# Mutating a minibinder against a radical SAM-domain protein

The target was a radical SAM-domain-containing protein from Desulfotignum phosphitoxidans DSM 13687, possibly a single domain of it.

Target sequence: MKRNILLVEPGYKTKFPPLGLMKISAYHKQVGDYVKFVKGISEGISYECYWDRIYISTVFTFNWAVTVKTINYYKSLVQGDITRIFVGGILASLMPDELAKETGITPIQGVLNRPKILDNEKLIIDKIIPDYELFDKTPHNYKLVQDS

The starting minibinder had 68 residues and three helices: MLFSERARLVHRELRKRGYDPSSYLTYGFIMYYLMEGVSVEDLISNIDEYMKKFLEEYGDEAYLFALN

The site consisted mostly of loops. On the target, it included the stretch from T14 to K23, the nearby V59 and I90, and the region from D126 to L144, which holds a short helix around Y132. All structures described here, and every gain, loss or tie in binding, were computed rather than measured.

## P21L/A66W/N68L

The P21L/A66W/N68L variant was predicted to bind less tightly than the starting design. The binder's loop residue P21 had rested on target I129, while its terminal N68 had touched target P18 and V59 and made a backbone hydrogen bond with G20. Binder A66, in helix 3, had no steady partner. The variant could not be placed reliably, and no single mutation could be blamed.

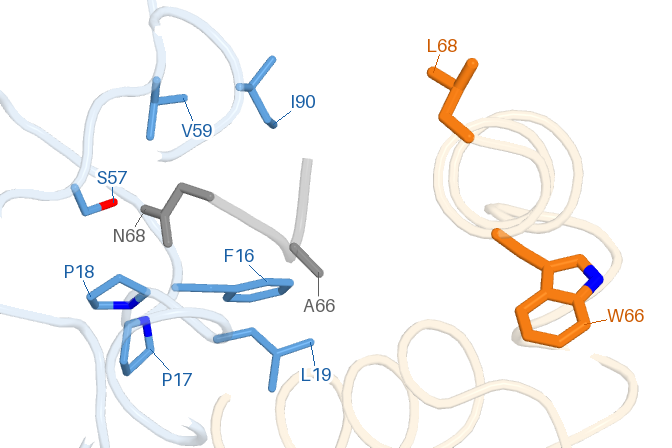
N68L and A66W are overlaid on the earlier pose near target P18, L19 and V59, with old side chains in gray, new ones in orange and target residues in blue. These views use one predicted model apiece and draw its polar contacts as dashes; the text counts only contacts that most of the models share.

## L2S/I30V/M35E

L2S/I30V/M35E was judged strongly detrimental to predicted binding. Binder L2 had lain against target D136, and in helix 2, I30 had met target Y132 and M35 target K15, F16 and L144. No dependable pose emerged. Shrinking or charging these hydrophobic side chains probably removed useful packing.

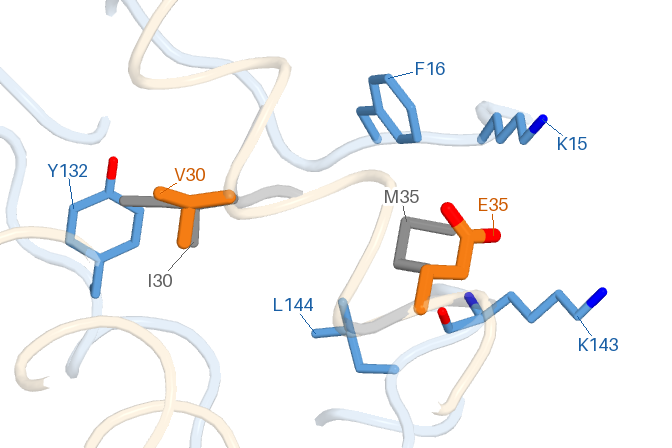
M35E and I30V are overlaid on the earlier pose beside target F16, Y132 and L144.

## L64Y

With L64Y, predicted affinity held steady. In helix 3, leucine and tyrosine alike only grazed target I90, so the ring apparently added little. The mutation was not kept.

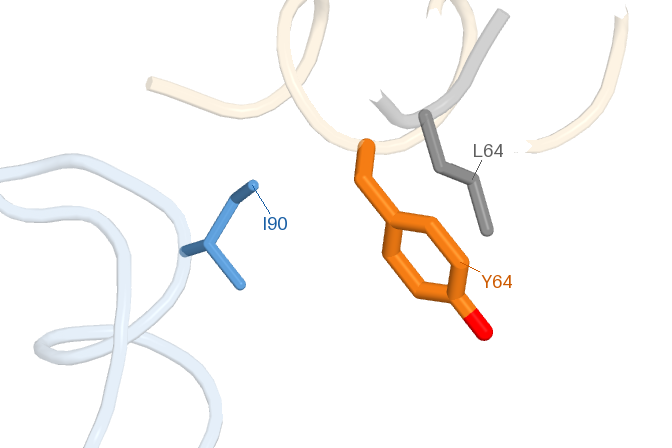
L64Y is shown beside target I90.

## S4P/R8H/P21E

After S4P/R8H/P21E, the complex was expected to form far less readily. In binder helix 1, S4 had hydrogen-bonded to target D136 through both backbone and side chain, and R8 had formed a salt bridge with target E133. The variant's pose was uncertain. Proline lacks serine's hydroxyl and backbone NH, a plausible cost, though the histidine and the new charge near target I129 may also have mattered.

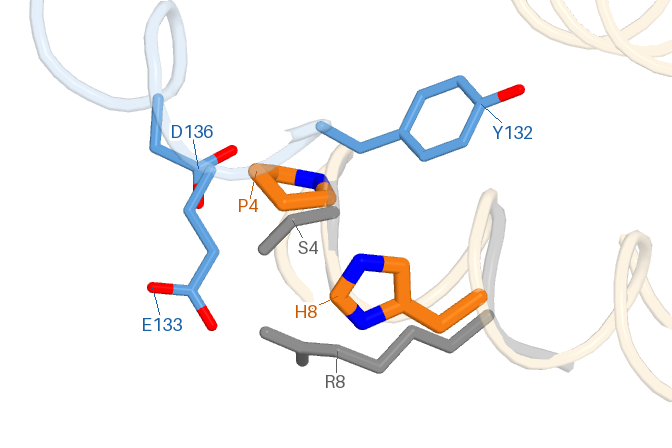
S4P and R8H are overlaid on the earlier pose near target Y132, E133 and D136.

## R6W

The R6W variant was predicted to bind less tightly than the starting design. The helix 1 arginine had hydrogen-bonded to the backbone of target V145 and lain along Q146 and D147. Tryptophan gave no reliable pose, perhaps because a rigid ring suited this polar edge poorly.

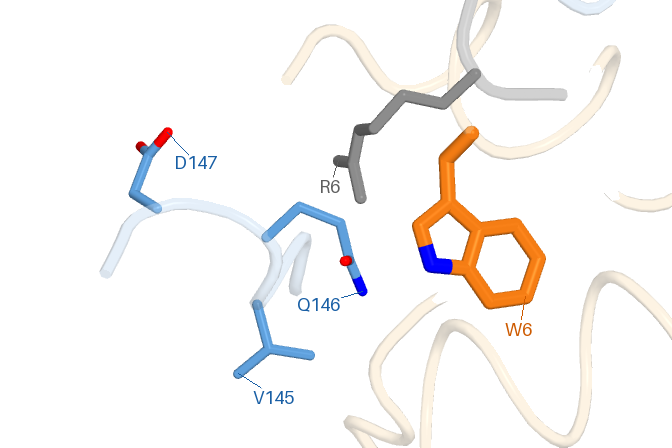
R6W is shown near target V145, Q146 and D147.

## R8Y

R8Y proved beneficial in the predictions and became the best design so far. This helix 1 position exchanged its salt bridge with target E133 for packing on target Y132 and a hydrogen bond to that residue's backbone. A ring carrying a hydroxyl can do both jobs, which seemed to outweigh an ion pair competing with water.

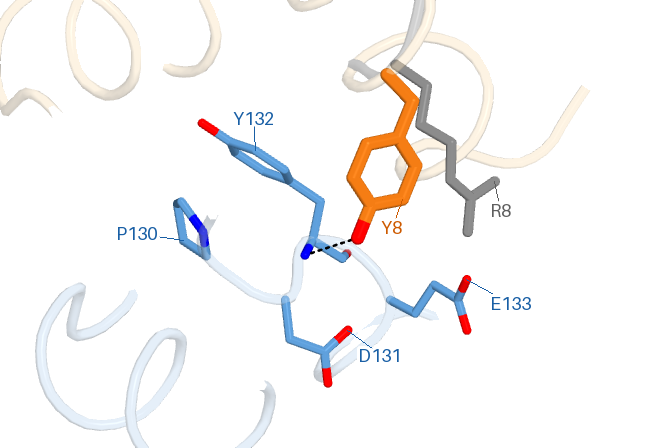
R8Y is shown with target D131, Y132 and E133.

## F3Y

F3Y lowered predicted affinity relative to the R8Y design. In that design, F3 in helix 1 only brushed target D136, whereas tyrosine packed on target Y132 and made a backbone hydrogen bond to D136. Farther away, binder S22 and Y27 lost their hydrogen bonds to target K23 and P17. The local gains may have come at the expense of the wider fit.

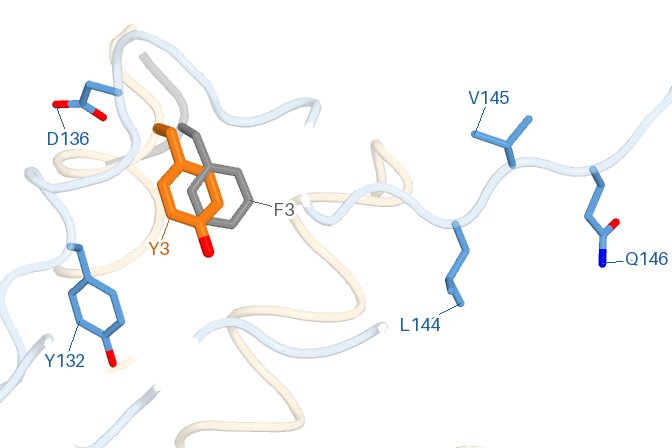
F3Y is shown near target Y132, D136 and L144.

## Y24R

With Y24R, the complex was expected to form about as readily as before. Both side chains in this helix 2 position lay on target L19, suggesting that arginine's aliphatic stem could substitute for the ring. Y24 was retained.

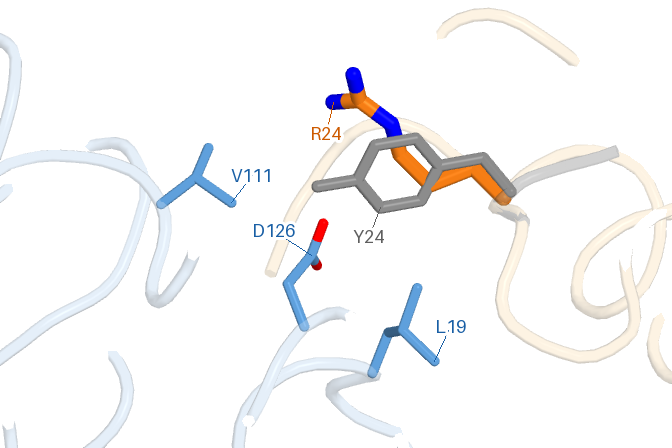
Y24R is shown with target L19, V111 and D126.

## S22N

The S22N variant was predicted to bind as well as the best design so far and was set aside. The loop residue still touched target K127 but lost its backbone hydrogen bond to target K23. Binder Y27 also lost its bond to target P17, while binder H11 gained one to target Y132, possibly in compensation.

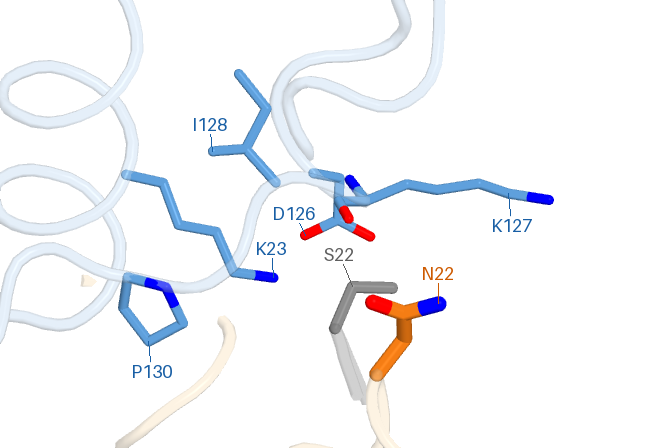
S22N is shown near target K23, K127 and I128.

## R6F

R6F came out strongly detrimental to predicted binding and left no trustworthy pose. Binder R6 had no steady target contact in the R8Y design, so the contacts did not explain the drop. Together with R6W, it suggested that this position tolerated aromatic residues poorly.

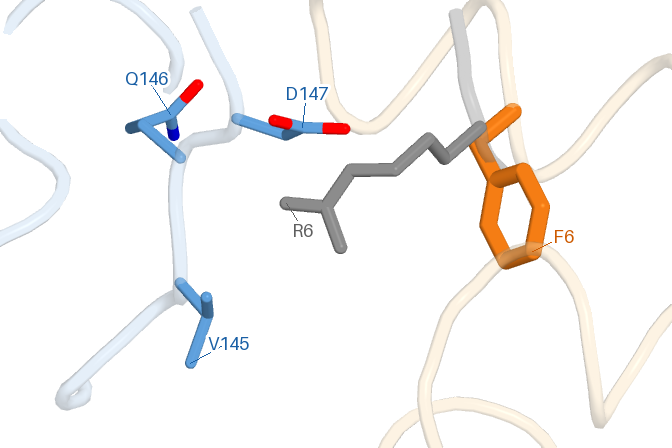
R6F is overlaid on the earlier pose near target V145, Q146 and D147.

## M35W

Under M35W, predicted affinity fell. The helix 2 methionine had only skimmed target Y142 and K143. Tryptophan packed against target F135 and Y142, but the binder shifted and lost the same S22 and Y27 hydrogen bonds as with F3Y. The ring may have been too bulky for the original pose.

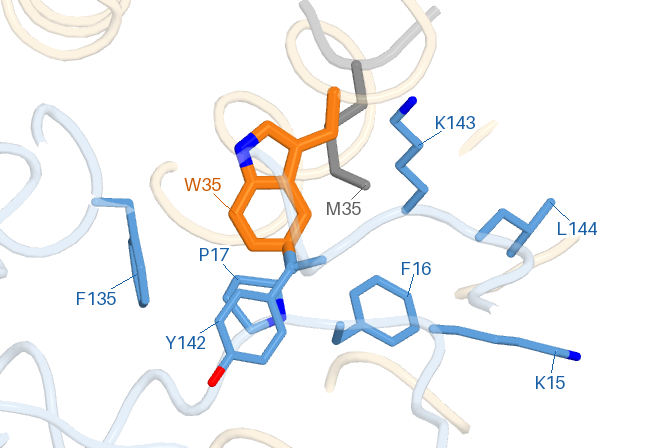
M35W is shown among target F16, F135, Y142 and L144.

## Y58E

With Y58E, the complex was expected to form more readily, and the mutation joined R8Y in the best design so far. The helix 3 tyrosine had no steady partner, whereas glutamate formed a salt bridge with target K15. Binder Y27 and Y32 also gained packing on target F16, suggesting that the complementary charge helped seat the binder on this loop.

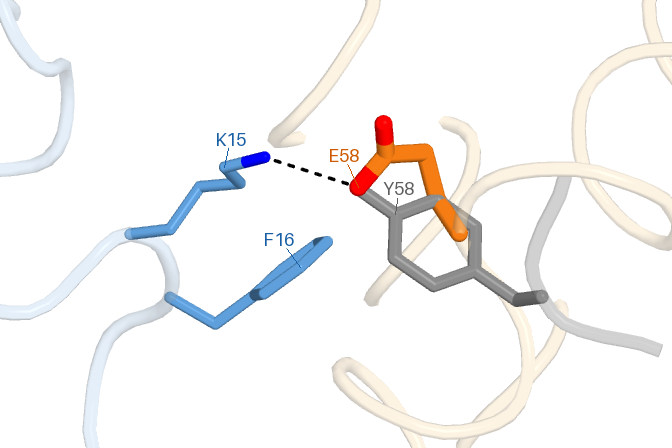
Y58E is shown near target K15 and F16, with the old binder overlaid on the new pose.

## F3I/Y8F/E36Q

The F3I/Y8F/E36Q variant was predicted to bind far less tightly than R8Y/Y58E. Binder F3 had by then packed on target Y132 and F135, while isoleucine touched P139 instead. Lacking the hydroxyl, binder F8 lost both the hydrogen bond and the packing with target Y132. Binder Q36, in helix 2, gained contact with target L144. A weaker hold on Y132 was a likely cause, though the mutations were not separated.

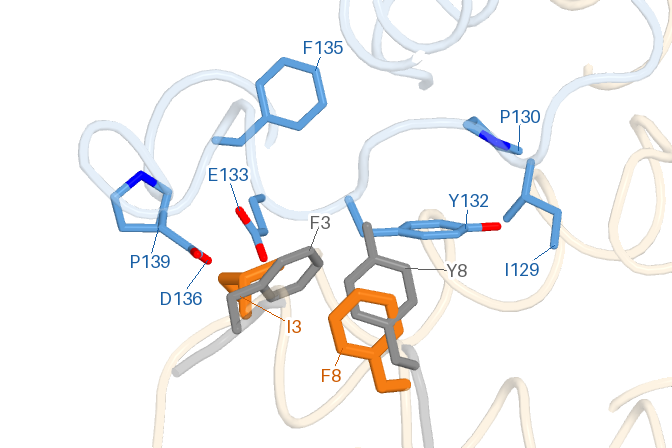
F3I and Y8F are shown around target Y132, F135, D136 and P139.

## R15E/T26G/N68H

R15E/T26G/N68H was rated strongly detrimental to predicted binding. Binder R15 and T26 had made only glancing contacts with target I129 and Y132, and both disappeared. At the binder's terminus, histidine gave up asparagine's hydrogen bond to the backbone of target I90 and lay against P18, G20, S57 and G89. Binder Y8 also lost its bond to target Y132. Glycine may additionally have destabilized helix 2, but the individual effects were unresolved.

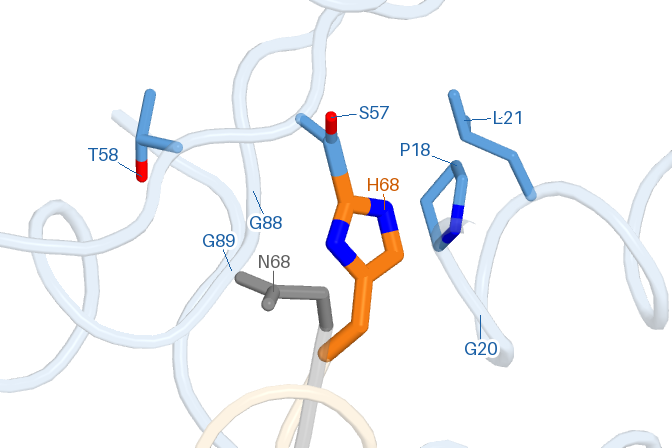
N68H is shown among target P18, G20, S57 and G89.

## H11Q/R15H/S22T

Through H11Q/R15H/S22T, predicted affinity rose, and all three mutations were carried forward. In helix 1, Q11 touched target I129 more lightly than histidine had, and H15 had no steady contact. Binder T22 kept the backbone hydrogen bond to target K23 and extended its packing from K127 to I128 and I129. Threonine's extra methyl offered a plausible explanation, although it was never tested alone.

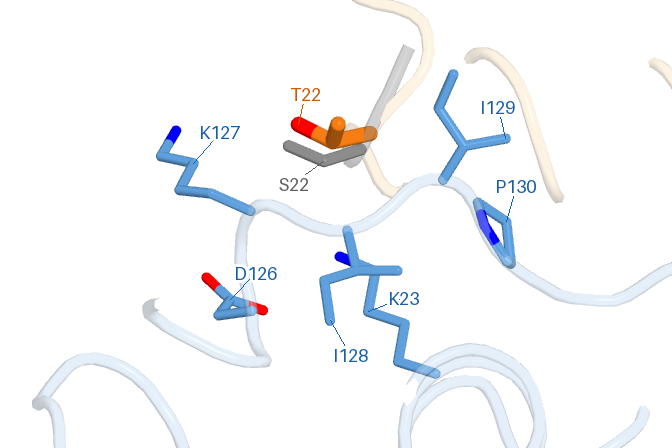
S22T is shown with target K23, K127, I128 and I129.

## L2K/Y27F/M35F

After L2K/Y27F/M35F, the complex was expected to form less readily than with the best design so far. Binder K2 still lay on target D136. Binder F27 kept its hydrophobic contacts and added target Y132, but had no hydroxyl for the backbone of target P17. Binder F35 exchanged target F135 and K143 for L144. The missing bond might have contributed, but it was also lost without penalty in S22N, so the cause remained open.

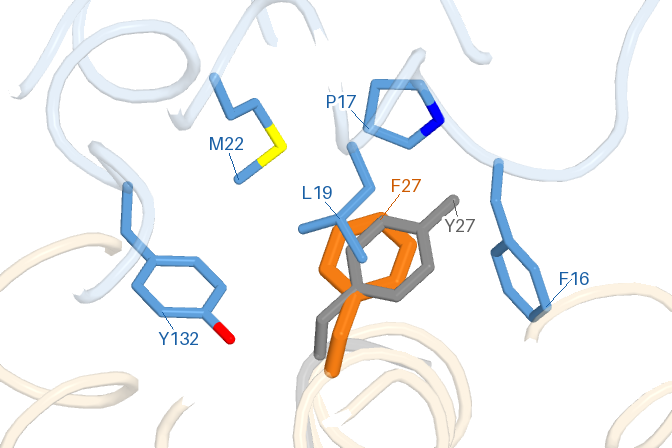
Y27F is shown among target F16, P17, L19, M22 and Y132.

## The final design and what the target favors

The best design overall was R8Y/H11Q/R15H/S22T/Y58E, predicted to bind far better than the start, with a confidently modelled interface.

Final sequence: MLFSERAYLVQRELHKRGYDPTSYLTYGFIMYYLMEGVSVEDLISNIDEYMKKFLEEEGDEAYLFALN

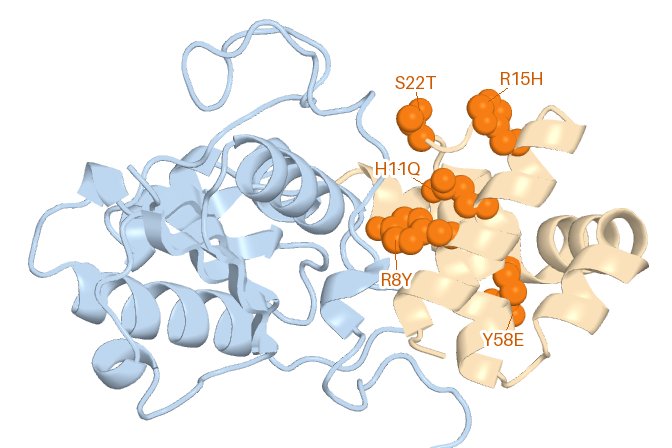
The final complex is shown with the target in pale blue, the binder in pale orange and the mutated side chains as orange spheres.

The predictions favored a binder that covered two aromatic patches on the target. Around target Y132 and F135, that meant hydrophobic side chains at binder F3, I30, M31 and M35, and a tyrosine at position 8 that both packed and hydrogen-bonded. Around target F16, it meant binder rings at Y27, Y32, F54 and F65, with glutamates at 58 and 61 pairing with target K15. Small polar residues suited the neighboring loops, with binder S4 at target D136 and binder T22 at target K23 and K127 to I129. Binder positions 24 and 64 each tolerated the one replacement tried.

The predictions disfavored aromatic residues at binder position 6, tyrosine at 3 and tryptophan at 35. On the weaker evidence of combined mutations, they also argued against proline at 4, glycine at 26, replacing N68, and removing the hydroxyl from Y8 or Y27.